# Antibody replacements against DsbG

The target was the thiol:disulfide interchange protein DsbG from Acidithiobacillus.

Target sequence: MDPNCIWCHRFYEKAMPLVRSGKLHLRVALVGYLKPTSAAKAAAILAAENPAQALAFDESHFNVITEEGGIRPDYQAPLAIRRAVSDNTQLLAETGEEATPTLLYYTKAKRWHLQHGLGLLGLHNILATIA

Starting antibody Fv, with heavy (H:) and light (L:) chains each numbered sequentially: VH: EVQLVESGGGLVKPGGSLRLSCAASGFTFSEYYMHWVRQTPEKRLEWVATIDFYGDQKYFPDSVKGRFTISRDNAKNSLYLQMNSLRAEDTAVYYCARGYRLDGSYRWVGMDVWGQGTTVTVSS VL: DIVMTQTPLSLSVTPGQPASISCKSSQRVLKSGGKSRLNWYLQKPGQSPQLLIYYASNRFSGVPDRFSGSGSGTDFTLKISRVEAEDVGVYYCMQSSITRATFGGGTKVEIK

Structure prediction before any mutation:
Amino acid sequence: MDPNCIWCHRFYEKAMPLVRSGKLHLRVALVGYLKPTSAAKAAAILAAENPAQALAFDESHFNVITEEGGIRPDYQAPLAIRRAVSDNTQLLAETGEEATPTLLYYTKAKRWHLQHGLGLLGLHNILATIA
Amino acid sequence: EVQLVESGGGLVKPGGSLRLSCAASGFTFSEYYMHWVRQTPEKRLEWVATIDFYGDQKYFPDSVKGRFTISRDNAKNSLYLQMNSLRAEDTAVYYCARGYRLDGSYRWVGMDVWGQGTTVTVSS
Amino acid sequence: DIVMTQTPLSLSVTPGQPASISCKSSQRVLKSGGKSRLNWYLQKPGQSPQLLIYYASNRFSGVPDRFSGSGSGTDFTLKISRVEAEDVGVYYCMQSSITRATFGGGTKVEIK
């Protein structure tokens, strides 16, 4: 996910009720390339004492008009954190398409599936096939 | 007028260091990815570094990783390449280049503005 | 690492005739928004490289319509419908991601 991605925000809004109810387990890799503040916002989330709460703050304060996450960028985050964001961004590029959100899930057919974006059927189709 | 001007090239011995500068003008420098690309004596082009808007993200090929560092000073509209542990194969013309953006996007899809280049020669 | 192979290495063209340059990658070229991240550059004698084509087929601003790019996956082509004297130079393809870029070896175009 990129902190300034409106499609990541829409996914987050749909996914979080299922996460809270225990129907979905979500692990998030943050990237930072869509806007000038993206990398530093991703670093702020990863450097927080509770990254899950920091992500929730970014998404709950997301400005849908400007397409910007609500967390304050951290331009002084530790080098290891900034490298983690750049490593995640490079891993996304290695998947063959630069798209956010990009989803990786294990299917009932006992295979990993990689999906760039949500597709036409979105989260419903993913839930139907997830193991 | 959008312009990039490199400086700092010269003759250096193997194992030496050199710092290249690129002065940018005519555009909002902090809104662009910036690159260094070198051209060998054989006329091959090789990408050597990329830096994002504020220097949070820096990328290098394996051939220079750990030896070269890229930085920028947005207040001075300047891009830098610090080259350490130089080798004969680093001999090239070094260009700075601006990442090309489409309207409504900050991502780069190419390199639309190039400087004139500065020559680095690594020789005994 | 992705290797970009251009053919031919050089091309001698009668003025007004077409030219075609091939660029093949060792792996599929990365897509962004469904478009292949492939560029074409021209370096005229004594000049810096200049962008001609981005996203495999989109002409950069000010590039004449006699230049056209095509292709997908691993195979890409630059065509010049009618070569002019000002088109002389070395042509390079380049694939990229946000985090990496790789140039082809170049194709020299000359006028007969």

All structures and effects on binding described here were computed, not measured.

## Round 1: H:Gln57→Ile

H:Gln57, in CDR-H2, lay against the target's Ala39, Val85 and Ser86 and hydrogen-bonded to the Ser86 backbone. The change to isoleucine was predicted to hurt binding severely, so the start remained the running best. No reliable pose emerged, but a side chain that branches close to the backbone may have fitted poorly against these helical residues.

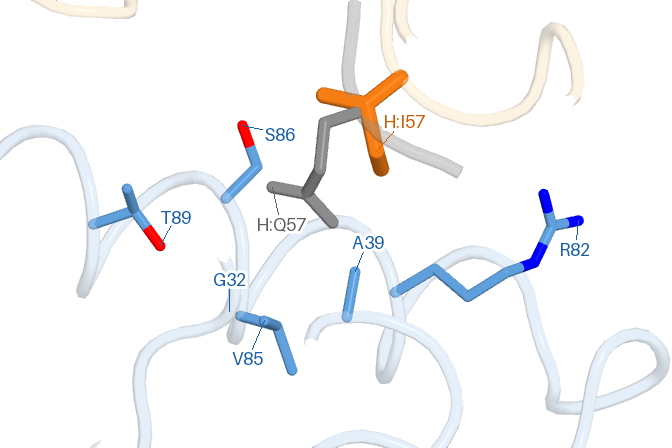
H:Gln57→Ile, with the old side chain gray, the new one orange, and target residues including Ala39, Val85 and Ser86 blue. These views use one predicted model apiece and draw its polar contacts as dashes; the text follows the consensus of the predictions, so the two can differ.

## Round 2: H:Tyr33→Trp

H:Tyr33, in CDR-H1, only grazed the target's own Tyr33. Tryptophan appeared inconsequential for predicted binding and was not kept. It found no stable contact, and the pose moved. H:Asp56 gained a salt bridge to target Arg82 and H:Tyr106 gained contacts with target Tyr33 and Leu34, perhaps offsetting those that H:Gln57 lost.

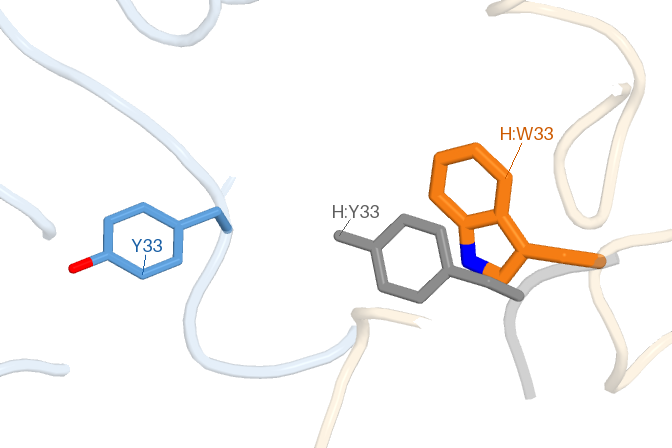
H:Tyr33→Trp beside target Tyr33.

## Round 3: H:Tyr59→Thr

H:Tyr59, in CDR-H2, rested on target Ser86. With threonine there, the modelled hold on the target was far looser, and the replacement was dropped. The pose was too uncertain to interpret, though threonine may have been too short to reach the helix.

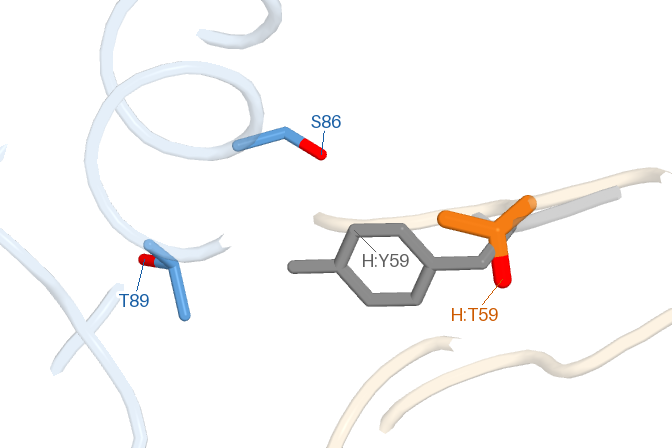
H:Tyr59→Thr near target Ser86 and Thr89.

## Round 4: H:Tyr106→Trp

H:Tyr106, in CDR-H3, leaned on the target's loop residues Lys35 and Pro36. Tryptophan seemed to leave predicted affinity lower, and tyrosine stayed. Without a dependable pose, crowding by the larger ring was only a possibility.

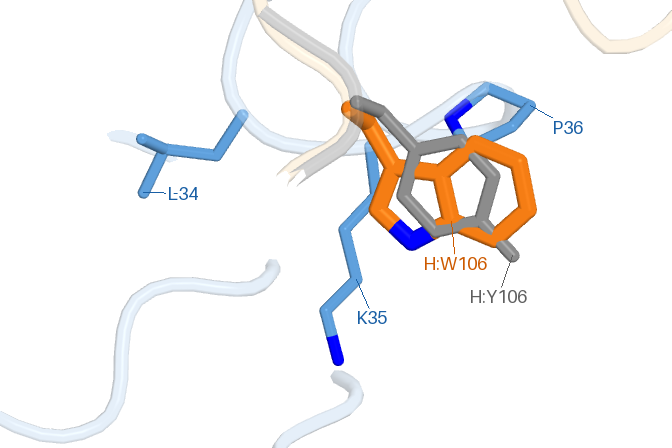
H:Tyr106→Trp with target Leu34, Lys35 and Pro36.

## Round 5: H:Phe53→Tyr and L:Lys31→Gln

H:Phe53, in CDR-H2, also met target Lys35 and Pro36. L:Lys31, in CDR-L1, touched target Glu97 and made backbone-to-backbone hydrogen bonds with Gly96 and Glu98. The double change hurt computed binding badly and was discarded. No trustworthy structure resulted, and neither replacement could be blamed individually.

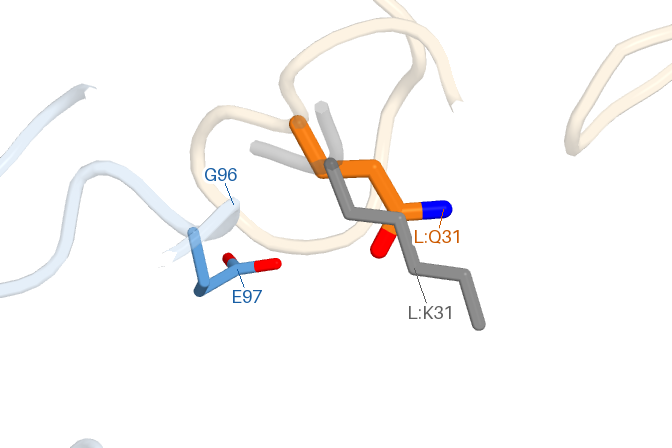
L:Lys31→Gln beside target Gly96 and Glu97.

## Round 6: H:Asp56→Leu and L:Lys31→Met

H:Asp56, in CDR-H2, contacted target Ala39 and Tyr75, while L:Lys31 lay along the target's Gly96–Glu98 loop. The pair of replacements appeared beneficial to predicted binding and gave the new running best.

H:Leu56 settled against target Ala39, Ala40 and Arg82, and L:Met31 preserved the lysine's contacts. H:Gln57 redirected its hydrogen bonding to target Thr89 and the Gly32 backbone, while H:Tyr59 bonded to the Ser86 backbone. Leucine plausibly suited the nonpolar alanines better than a charged aspartate, which is costly to strip of water, although neither replacement was tested alone.

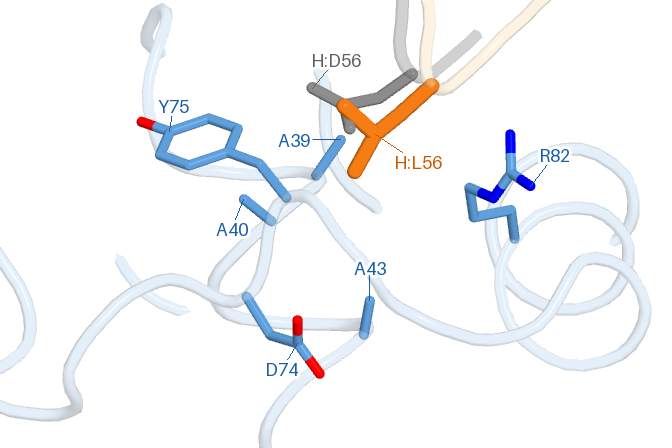
H:Asp56→Leu among target Ala39, Ala40, Tyr75 and Arg82.

## Round 7: L:Thr99→Tyr

L:Thr99, in CDR-L3, sat against the target's helical Thr89 and Gln90. Its replacement with tyrosine made the predicted hold looser, so threonine was retained. The ring kept Gln90 but exchanged Thr89 for target Ala93 and Glu94, while H:Arg107 and L:Ser32 lost interactions with target Glu98. The added bulk may have disturbed the surrounding fit.

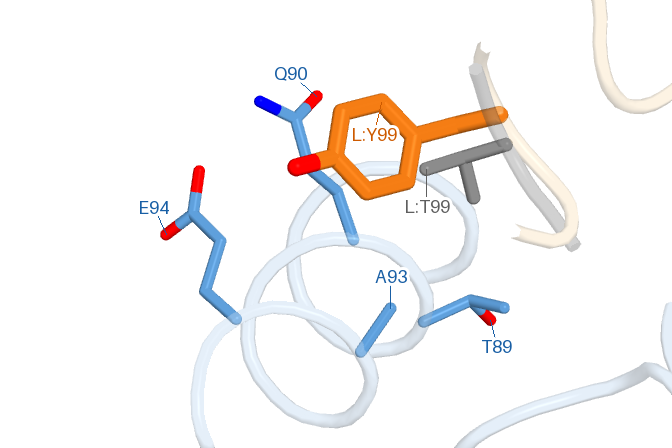
L:Thr99→Tyr with target Thr89, Gln90, Ala93 and Glu94.

## Round 8: H:Tyr59→Arg

H:Tyr59 now both touched target Ser86 and bonded to its backbone. Arginine seemed to leave computed affinity much lower and was rejected. It kept that bond, added another to Ser86 and reached target Gln90, but other binder residues lost interactions with target Ala39 and Glu98. Since threonine had also fared badly, the aromatic ring probably mattered more than hydrogen bonding alone.

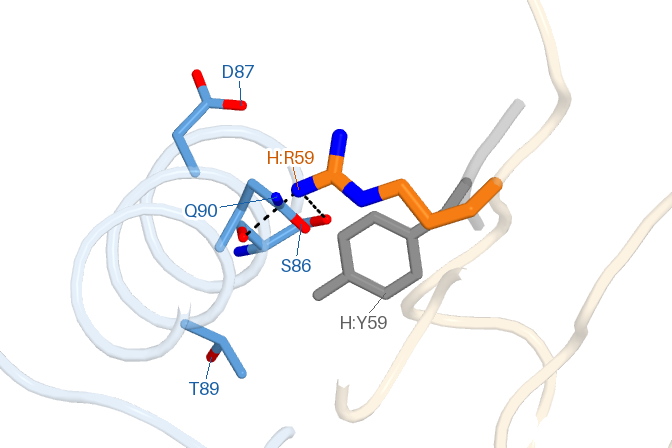
H:Tyr59→Arg near target Ser86, Asp87, Thr89 and Gln90.

## Round 9: H:Gln57→Met

H:Gln57 still touched target Ala39, Val85 and Ser86, with hydrogen bonds to Gly32 and Thr89. The change to methionine was predicted to help binding and joined the running best.

Methionine gave up those bonds but kept the packing and extended it to target Arg82. Polar links elsewhere, to target Ser86 and Glu98, also disappeared. A flexible, unbranched, nonpolar chain probably fitted where isoleucine had not, though isoleucine had been tried in an earlier background.

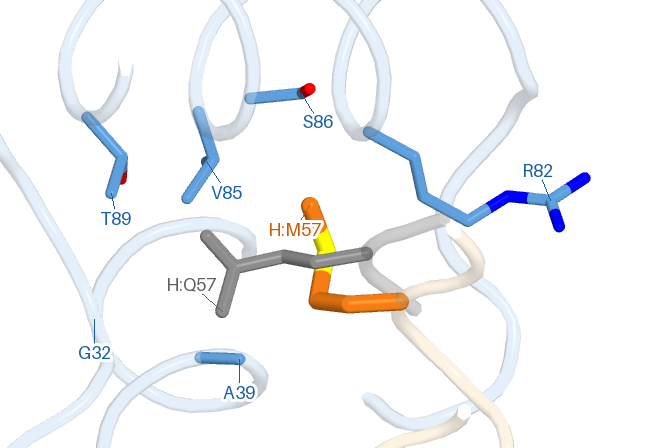
H:Gln57→Met among target Ala39, Arg82, Val85 and Ser86.

## Round 10: L:Gly33→Val

L:Gly33, in CDR-L1, only brushed target Glu97. Valine appeared to make no real difference to modelled binding and was not adopted. Its contact was just as marginal, suggesting that the extra carbons had little to rest on.

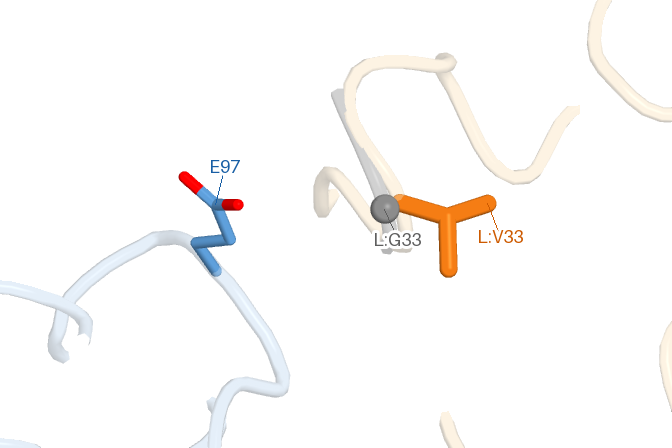
L:Gly33→Val beside target Glu97.

## Round 11: H:Arg107→Met

H:Arg107, in CDR-H3, lay across target Tyr33 and Leu34. With methionine, the expected hold was neither tighter nor looser, and arginine stayed. Methionine touched the same residues, so this packing probably did not need a charge.

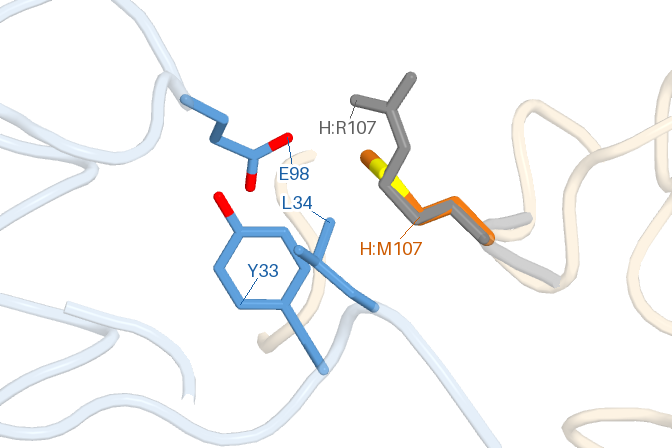
H:Arg107→Met with target Tyr33, Leu34 and Glu98.

## Round 12: L:Leu30→Pro

L:Leu30, in CDR-L1, contacted target Ala93, Gly96, Glu97 and Glu98. Proline seemed to leave predicted affinity higher, and this variant became the running best.

Proline itself merely skimmed Gly96, and L:Ile98 lost its backbone hydrogen bond to target Glu98, so local contacts did not explain the gain. Farther away, H:Met57 left target Arg82 and picked up Gly32, Tyr33 and Thr89. Proline restricts backbone motion and may have held the loop in a shape that seated the antibody better.

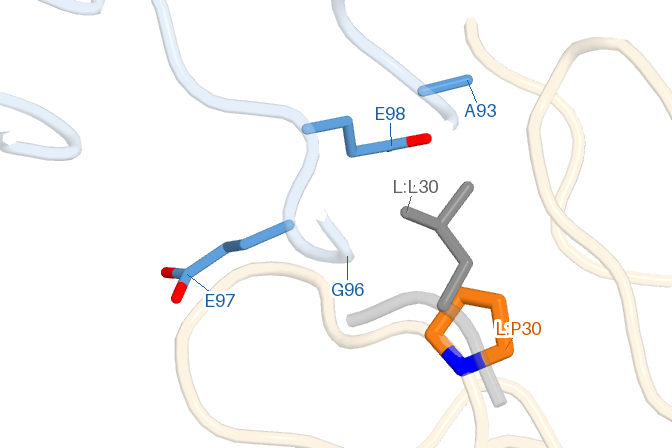
L:Leu30→Pro near target Ala93, Gly96, Glu97 and Glu98.

## Round 13: L:Met31→Thr

L:Met31 touched target Glu97 and paired its backbone with Gly96 and Glu98. The change to threonine was neutral for computed binding and was not carried forward. The pairing persisted, and new hydrogen bonds formed to Gly96 and Glu97. These may only have replaced bonds to water, for little net gain.

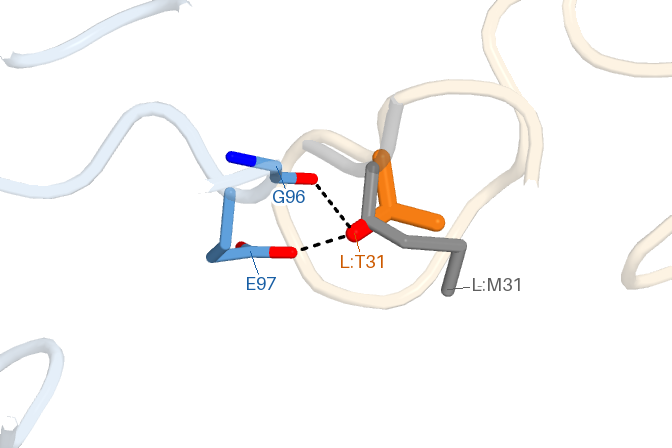
L:Met31→Thr beside target Gly96 and Glu97.

## Round 14: H:Arg107→Val

In the running best, H:Arg107 touched target Tyr33 and Leu34 and formed a salt bridge with Glu98. Valine appeared inconsequential for predicted binding and was set aside. It kept the packing without the bridge, and L:Ser32 lost contact with target Glu98 as L:Ile98 regained its bond there. The charge again looked dispensable.

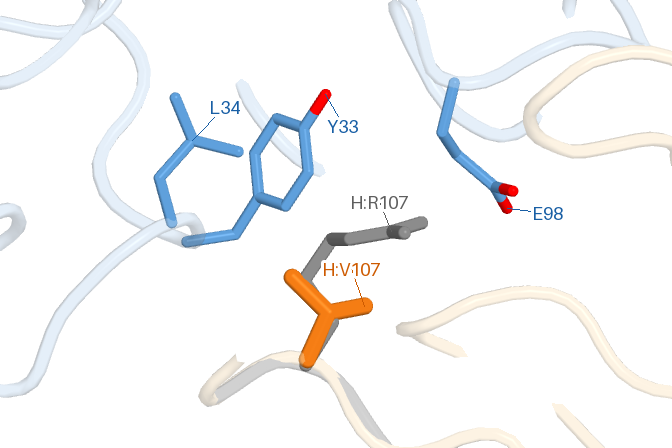
H:Arg107→Val with target Tyr33, Leu34 and Glu98.

## The resulting design and what DsbG wants

The best design overall came from round 12 and carried H:Asp56→Leu, H:Gln57→Met, L:Leu30→Pro and L:Lys31→Met. Its predicted binding was far better than the start's, and its interface was modelled with moderate confidence.

Final sequence: VH: EVQLVESGGGLVKPGGSLRLSCAASGFTFSEYYMHWVRQTPEKRLEWVATIDFYGLMKYFPDSVKGRFTISRDNAKNSLYLQMNSLRAEDTAVYYCARGYRLDGSYRWVGMDVWGQGTTVTVSS VL: DIVMTQTPLSLSVTPGQPASISCKSSQRVPMSGGKSRLNWYLQKPGQSPQLLIYYASNRFSGVPDRFSGSGSGTDFTLKISRVEAEDVGVYYCMQSSITRATFGGGTKVEIK

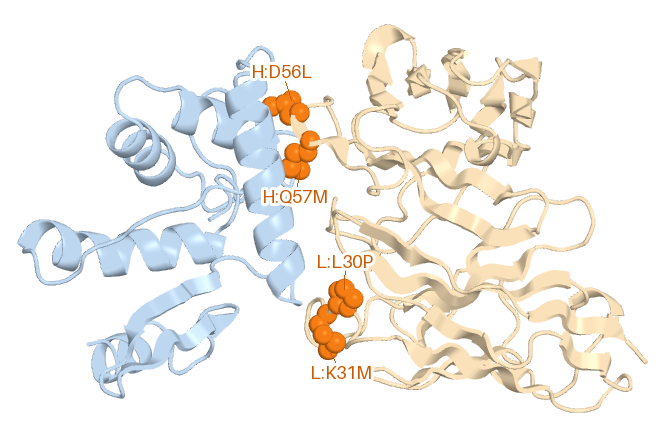
The final complex, with the target pale blue, the binder pale orange and the side chains that differ from the start as orange spheres.

The predictions favored nonpolar CDR-H2 side chains against the target helices around Ala39 and Val85: flexible methionine at H:57 and, on the evidence of a paired replacement, leucine at H:56. They also favored tyrosine at H:59 against target Ser86 and at H:106 against Lys35 and Pro36, a loop that H:Phe53 and H:Tyr54 also touched.

On the light chain, they favored proline at L:30 and compact threonine at L:99. The target's Gly96–Glu98 loop was held by the L:31 backbone, whether that residue was lysine, methionine or threonine, and by a salt bridge from L:Arg37, which was never varied. H:107 accepted arginine, methionine or valine alike.

The predictions argued against isoleucine at H:57, loss of the ring at H:59, bulkier residues at H:106 or L:99, and the combination of H:Tyr53 with L:Gln31. Additional hydrogen bonds alone were no assurance of better predicted binding.